The target is an adenylyltransferase/cytidyltransferase family protein from Escherichia coli.

Target sequence: MKRFVTGLVVGKFAPLHCGHERLINTALAQCEELFIISYSVPEMPDCEPEKRLTWLQVRFPRATVLVLTPELIARYNFPAIPHNDADADIHRHYVATLCLQ

Starting nanobody (VHH), numbered sequentially along the chain: QVQLQESGGGLVQPGGSLRLSCAASGRISSKTLDSWFRQAPGKEREFVAVANRSEVFRFYADSVQGRFTVSRDDAKNTVYLQMNSLKPEDTAVYYCAILDTTYVGGYDEYWGQGTQVTVSA

In silico complex, binder last:
């Protein structure tokens, strides 16, 4: 029986690999609702937002998936996505900002 | 298919409170982002608040942080915006919007028609 717990997972998932799938499947086993936010800089080839959205939705049909695009960032005044080559501390801060709201 | 109707606007004194409601007609999924926007006369429409259905993710514009709260009542198919400590700068037409994320490969968006909030001494 699942715990009645709501979960939030934030990451690049560009591309999706087995470590990401393990994390998300563990969260799905523990949570009644899971919200997944995927972010990355646009320069990642073959990892366009539409492809990431489809991959995550197909792989995790019970989760709610949001892939951050420039349109959604502007729409909701989300903080700008850090460049992919930024320090890990900058990426951790970005994730924390989304998670602590 | 889905129609949204806001209500609860009105005239209020500075420092006062209002609760806006956004009732949905038709089916909406459990995979939504529920949001509020506003537009003052002569200005561009601006973001106010967004939350997912479980409210584990919530995000607010800086200008309303700590004063406004998004919530919902699933039994009534209704989204709320609680507005406290209102200021004259909050005067605007308020719109609710729902982003439905159920569709694989895309999102569907629904908008209400707006409700007027006036904050005046």
């Amino acid at each position: 029986m699942k715990r009645f717990v709501t979960g939030l997972v934030v990451g690049k998932f560009a591309p999706l690999h087995c470590g990401h799938e393990r994390l998300i499947n563990t969260a799905l086993a523990q949570c009644e609702e899971l919200f997944i936010i995927s972010y990355s800089v646009p320069e990642m080839p073959d990892c366009e937002p539409e492809k990431r959205l489809t991959w995550l939705q197909v792989r995790f049909p019970r989760a709610t998936v949001l892939v951050l695009t420039p349109e959604l960032i502007a729409r909701y005044n989300f903080p700008a996505i850090p460049h992919n080559d930024a320090d890990a501390d900058i990426h951790r801060h970005y994730v924390a900002t989304l998670c602590l709201q | 298919q889905v129609q949204l109707q806001e209500s609860g606007g009105g005239l209020v004194q500075p420092g006062g409170s209002l609760r806006l409601s956004c009732a949905a007609s038709g089916r909406i999924s459990s995979k939504t982002l529920d949001s509020w926007f506003r537009q003052a006369p002569g200005k561009e429409r601006e973001f106010v608040a967004v939350a997912n259905r479980s409210e584990v993710f919530r995000f607010y514009a800086d200008s309303v942080q700590g004063r406004f709260t998004v919530s919902r009542d699933d039994a009534k198919n209704t989204v709320y915006l609680q507005m406290n400590s209102l200021k004259p700068e909050d005067t605007a037409v308020y719109y609710c919007a729902i982003l439905d994320t159920t569709y694989v490969g895309g999102y569907d968006e629904y908008w209400g028609q707006g409700t007027q909030v006036t904050v005046s001494a």

Structures and outcomes alike are computed rather than measured, with each change judged by its predicted interface.

## Variant 1: F57Y and F59G

Replacing two CDR2 residues, F57Y and F59G, gives a large predicted loss against the starting design, which remains the reference. Originally, binder F57 lies against target F35, I37 and F78, while binder F59 covers target F78, P79 and Q101. The variant cannot be placed reliably. Adding a hydroxyl to one ring and removing the other may disrupt this largely nonpolar patch.

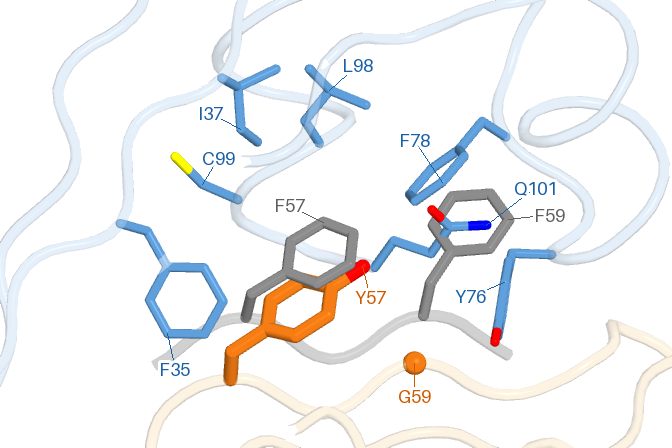
F57Y and F59G near target F35, I37, F78 and Q101, with old side chains gray, new ones orange and target residues blue. Each close-up shows one of several predicted models, with close polar atoms joined by dashes; the text goes by what most predictions agree on, which may be fewer bonds.

## Variant 2: S54G and F57N

With S54G and F57N, both in CDR2, the modelled interaction gets much weaker, and the pair is dropped. Glycine removes the side chain that touches target T6, and asparagine offers a polar amide to a surface previously met by a hydrophobic ring. No dependable pose emerges, so the two effects cannot be separated.

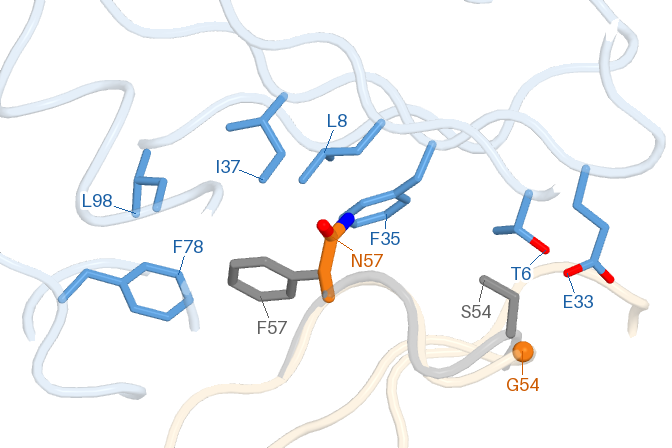
S54G and F57N, overlaid on the reference pose, near target T6, F35, I37 and F78.

## Variant 3: S54A and F57T

The combination of S54A and F57T is also far less likely to bind, by the model, and is discarded. The binding position is again unresolved. Alanine removes only a hydroxyl beside target T6, whereas threonine is probably too short to span target F35, I37 and F78 as phenylalanine does.

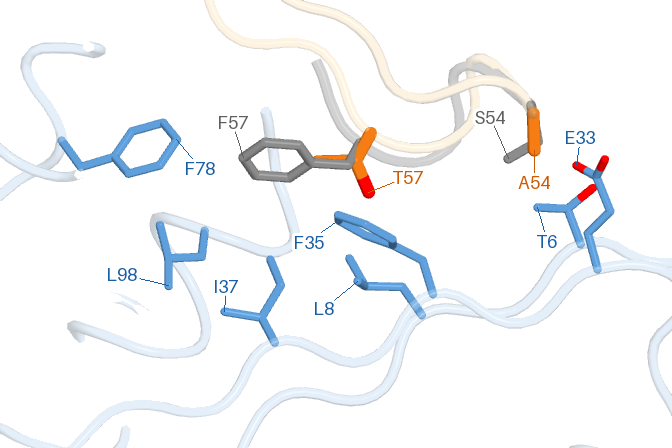
S54A and F57T, overlaid on the reference pose, near target T6, F35, I37 and F78.

## Variant 4: G105R

G105R in CDR3 yields a predicted gain and becomes the reference. The backbone hydrogen bond from binder G105 to target Q57 disappears, and the arginine only grazes target E50. Binder V104 gains contacts with target P49, E50 and L53, while binder Y103 loses its backbone bond to target Q57 and binder Y107 leaves target L53. The benefit may come from resettling the loop against this helix, since no salt bridge to E50 appears.

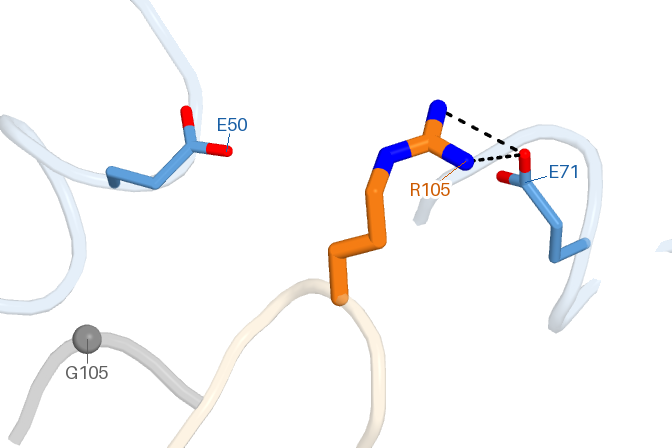
G105R near target E50 and E71, with the previous binder overlaid on the new pose.

## Variant 5: F57Y and R105K

Pairing F57Y with R105K greatly weakens the modelled interaction, so neither is kept. In the reference, binder F57 touches target F35, I37, F78 and L98, whereas the variant has no trustworthy pose. Lysine preserves the charge at a position with little direct contact. Suspicion therefore falls on the tyrosine hydroxyl, shared with variant 1, although it is not tested alone.

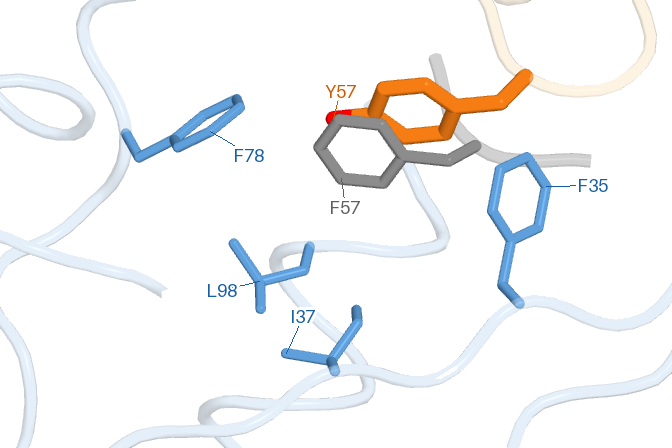
F57Y near target F35, I37, F78 and L98.

## Variant 6: S54K and F57L

A large predicted loss follows S54K with F57L, leaving the reference unchanged. Binder S54 only skims target T6 and E33, and lysine could in principle pair with that glutamate, but the model finds no convincing arrangement. Leucine keeps position 57 hydrophobic yet lacks the flat ring, so shape may matter here, unless the longer lysine is responsible.

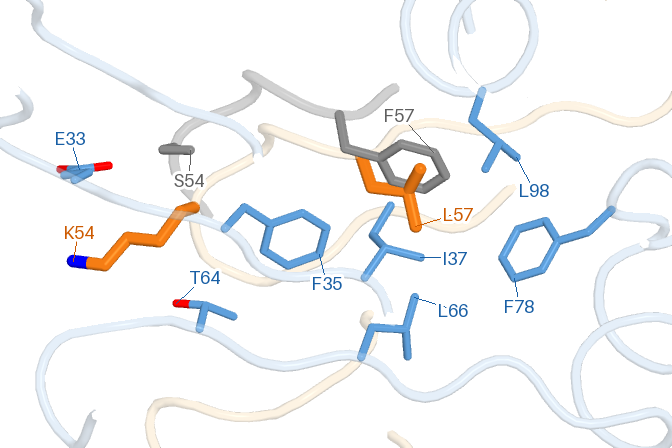
S54K and F57L near target E33, F35, I37 and F78.

## Variant 7: K31W and F57K

K31W in CDR1, together with F57K, makes binding far less likely by the model, and both are set aside. Binder K31 normally donates hydrogen bonds to the backbone of target P61 and A63 and rests against target T64. Tryptophan cannot reproduce that flexible amine, while lysine at 57 brings charge to a hydrophobic patch. Either could explain the uncertain pose.

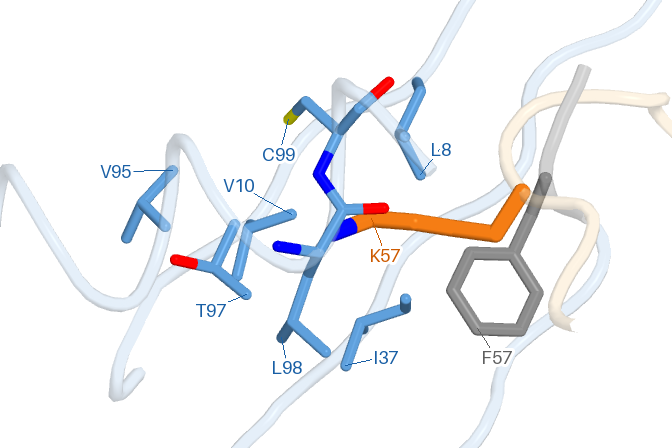
F57K, overlaid on the reference pose, near target L8, I37, L98 and C99.

## Variant 8: R58L and T101V

The modelled interaction is much weaker with R58L in CDR2 and T101V in CDR3, and the reference stands. Binder R58 lightly touches target Q101, whereas leucine makes no persistent contact. Valine at binder 101 settles on target T64, replacing several glancing contacts. The pose shifts and gains some contacts, but binder L33 and V50 leave target Y76, and binder N52 leaves target F35. Losing hold of these aromatic residues may outweigh the gains.

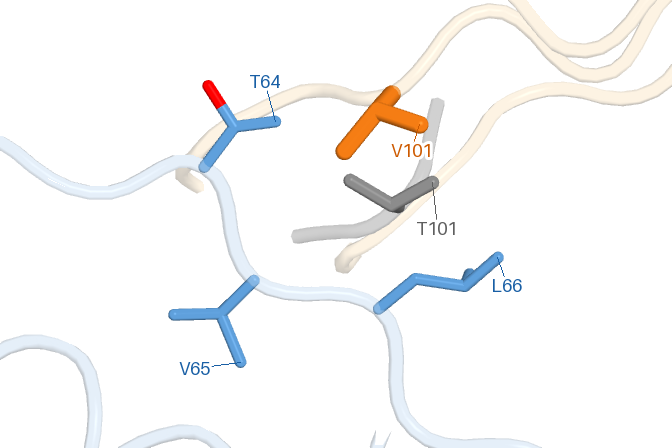
T101V beside target T64, V65 and L66.

## Variant 9: V56T

On its own, V56T in CDR2 produces a predicted loss and is not retained. Valine touches target T6, G7 and F35, and threonine keeps only T6 and G7. Because the side chains are similar in shape, the result suggests that the surface beside target F35 prefers a methyl group to a hydroxyl.

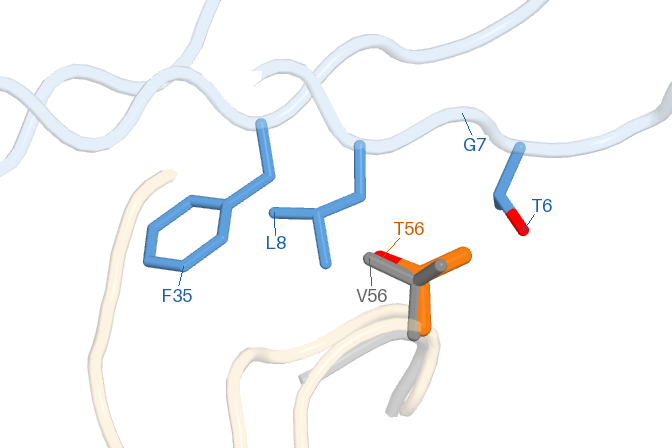
V56T near target T6, G7, L8 and F35.

## Variant 10: F57D and Y107L

F57D combined with Y107L in CDR3 brings a large predicted loss and is rejected. Binder Y107 has no consistent target contact in the current reference, whereas binder F57 sits among target F35, I37, F78 and L98. The variant's placement is unreliable, plausibly because a carboxylate is costly to bury among those side chains.

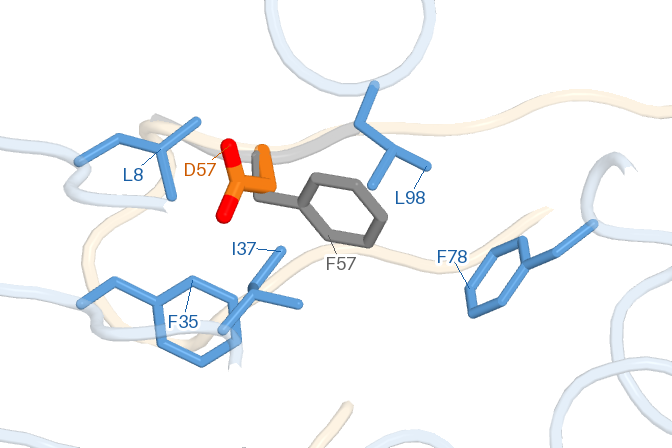
F57D, overlaid on the reference pose, near target F35, I37, F78 and L98.

## Variant 11: F59L and A97P

With F59L and A97P, the latter at the base of CDR3, the binder is much less likely to bind, by the model, and neither is adopted. Leucine retains target F78 and P79 but loses the phenylalanine's contacts with target N77 and Q101. Proline gives up a faint contact with target R75 and may distort the backbone. The binder shifts, separating its L33 and framework F47 from target Y76, and its framework F37 from target R75.

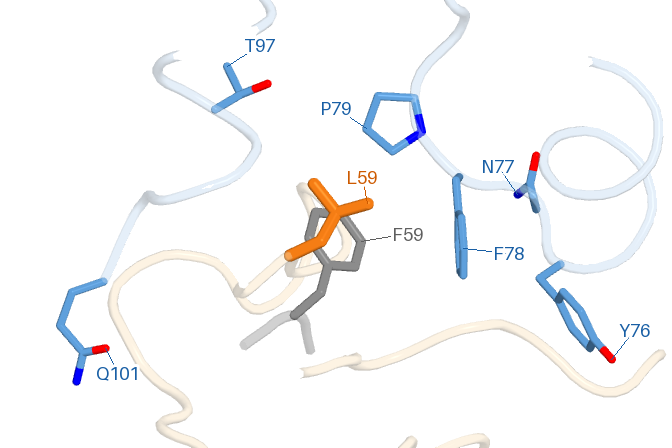
F59L near target N77, F78, P79 and Q101.

## Variant 12: S54H and V56M

S54H with V56M weakens the modelled interaction, so the reference is kept. Histidine makes fuller contact with target E33 than serine does, but methionine touches only target T6, losing G7 and F35. Binder V104 also leaves target P49. As with V56T, a predicted loss accompanies the separation of position 56 from target F35, though histidine may contribute.

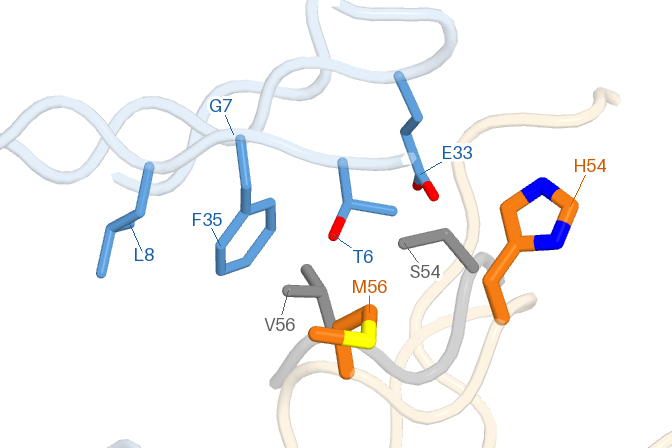
S54H and V56M near target T6, G7, E33 and F35.

## Variant 13: D34F and L99G

D34F in CDR1 and L99G in CDR3 together give a predicted gain, and both enter the reference. Position 34 makes no lasting target contact before or after, and glycine gives up the leucine's contact with target Y76, which binder L33 also loses. Elsewhere, the backbone of binder S30 hydrogen bonds to target T64, and binder R58 gains a backbone-to-backbone bond with target L98 and contact with target Q101. Local contacts do not explain the improvement, which may reflect altered loop support.

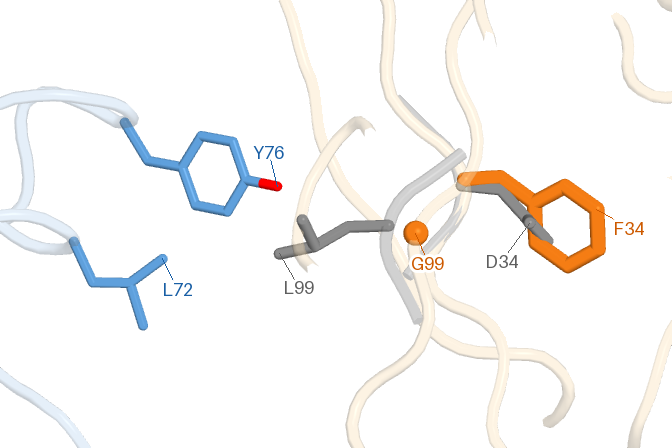
D34F and L99G, shown with target L72 and Y76.

## Variant 14: F57D

When F57D is the only replacement, the modelled interaction becomes far weaker, and phenylalanine stays. The reference ring contacts target F35, L66, F78 and L98, while the aspartate variant has no credible pose. This change alone is thus enough to undo the predicted complex, supporting the inference that the site needs a large nonpolar group.

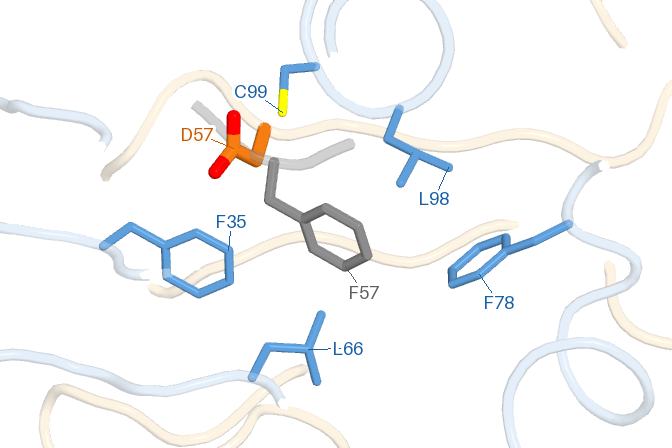
F57D, overlaid on the reference pose, near target F35, L66, F78 and L98.

## Variant 15: V56W and Y103R

V56W with Y103R in CDR3 makes binding more likely, by the model, and this variant becomes the reference. Tryptophan keeps the valine's contacts with target T6 and F35 and adds target L8. Tyrosine at 103 brushes target L53 and Q57, and arginine brushes only L53. Binder K31 and N52 gain hydrogen bonds to target Q57 and E33, respectively, and binder F47 reaches target N77. Binder S54 leaves target T6, and the contacts binder R58 gained in variant 13 are lost. Broader coverage by the indole is a plausible cause, but neither replacement is isolated.

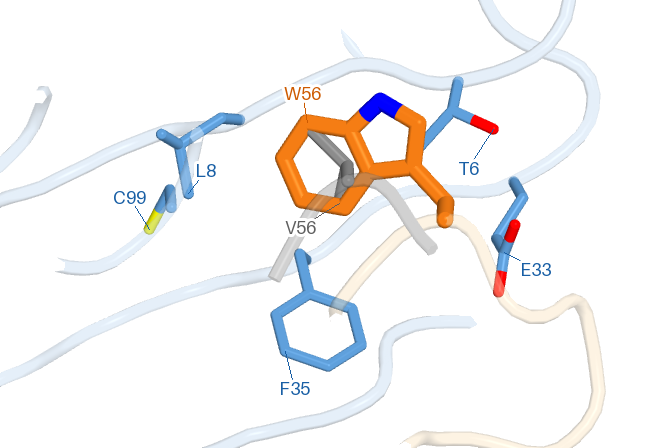
V56W near target T6, L8, E33 and F35.

## Variant 16: W56V and R58T

Reverting with W56V while adding R58T results in a predicted loss, and neither is carried forward. Valine no longer reaches target L8. Arginine's hydrogen bond to the backbone of target Q101 gives way to a backbone-to-backbone bond between threonine and target L98. Binder F59 trades target Q101 for T97, binder F57 leaves target C99, and binder N52 loses its bond to target E33. This fits a benefit from tryptophan, although R58T confounds the comparison.

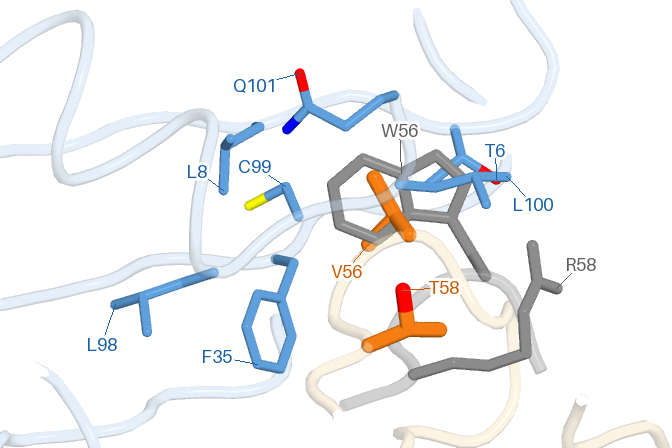
W56V and R58T near target L8, F35, L98 and Q101.

## Variant 17: T101Q

The single replacement T101Q weakens the modelled interaction and is not kept. Threonine rests against target L66, whereas the glutamine residue instead hydrogen bonds through its backbone to target Q57. Binder K31 loses its own bond to target Q57, and binder R58 its bond to the backbone of target Q101. The new bond apparently does not repay these losses.

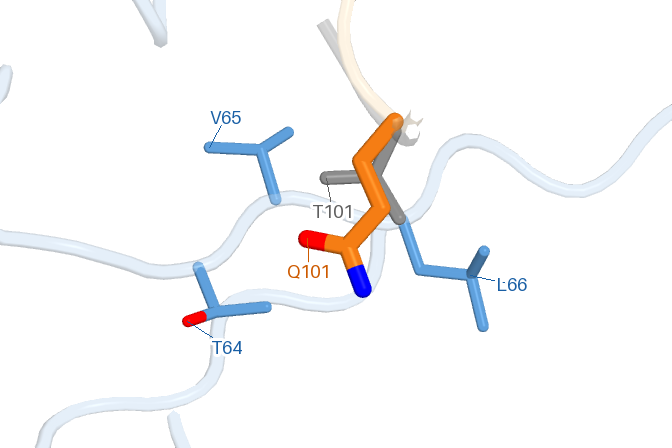
T101Q beside target T64, V65 and L66.

## Variant 18: N52D and Y107P

For N52D in CDR2 with Y107P, the predicted loss is large, and the reference holds. Aspartate stays against target F35 but loses the hydrogen bond to target E33, which it would be expected to repel. Binder Y107 now contacts target L66, L72, R75 and Y76, and proline maintains none of these. Binder K31 and R58 also lose hydrogen bonds, and binder F57 leaves target C99. Either replacement could be responsible.

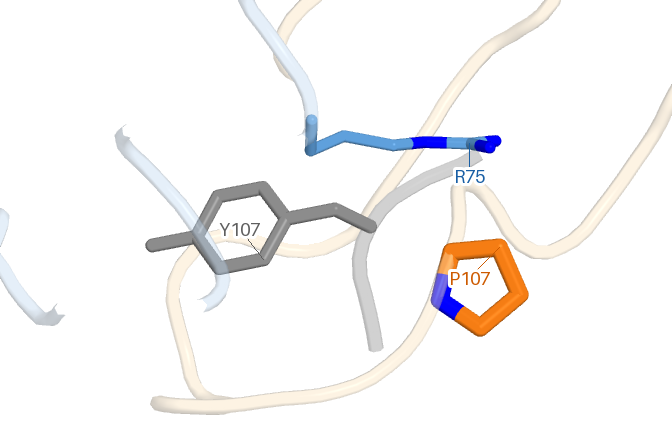
Y107P near target R75, with the previous binder overlaid on the new pose.

## Best design and target preferences

Variant 15 is the best overall, carrying D34F, V56W, L99G, Y103R and G105R. Its interface is predicted with confidence, and the modelled interaction is far stronger than at the start.

Final sequence: QVQLQESGGGLVQPGGSLRLSCAASGRISSKTLFSWFRQAPGKEREFVAVANRSEWFRFYADSVQGRFTVSRDDAKNTVYLQMNSLKPEDTAVYYCAIGDTTRVRGYDEYWGQGTQVTVSA

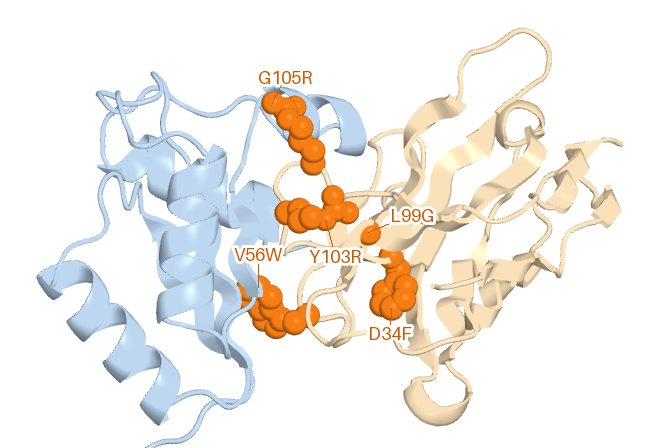
The final complex, with the target pale blue, the binder pale orange and side chains that differ from the start as orange spheres.

The predictions favor an aromatic CDR2 over the target's hydrophobic surface. Binder F57 meets target F35, L66, F78, L98 and C99, and every variant replacing it fares far worse, though only aspartate is tested alone. Beside it, binder W56 covers target T6, L8 and F35, and binder F59 covers the loop around target F78 and P79. Binder F37, F47, V50 and Y107 gather around target Y76, and binder V104 supplies a nonpolar contact to the helix bearing target L53.

Around this core, the favored design has hydrogen bond partners: binder K31 for target Q57 and the backbone of P61 and A63, binder N52 and S54 for target E33, and binder R58 for the backbone of target Q101. Binder D108 forms a salt bridge with target R75, and compact binder T101 fits against target L66. Arginine is favored over glycine at binder 105, probably through loop shape.

The predictions argue against polar or charged residues at binder 57, losing contact between binder 56 and target F35, and glutamine at binder 101. On evidence from paired replacements only, they also discourage smaller side chains at binder 59, an acid facing target E33, and proline at binder 97 or 107.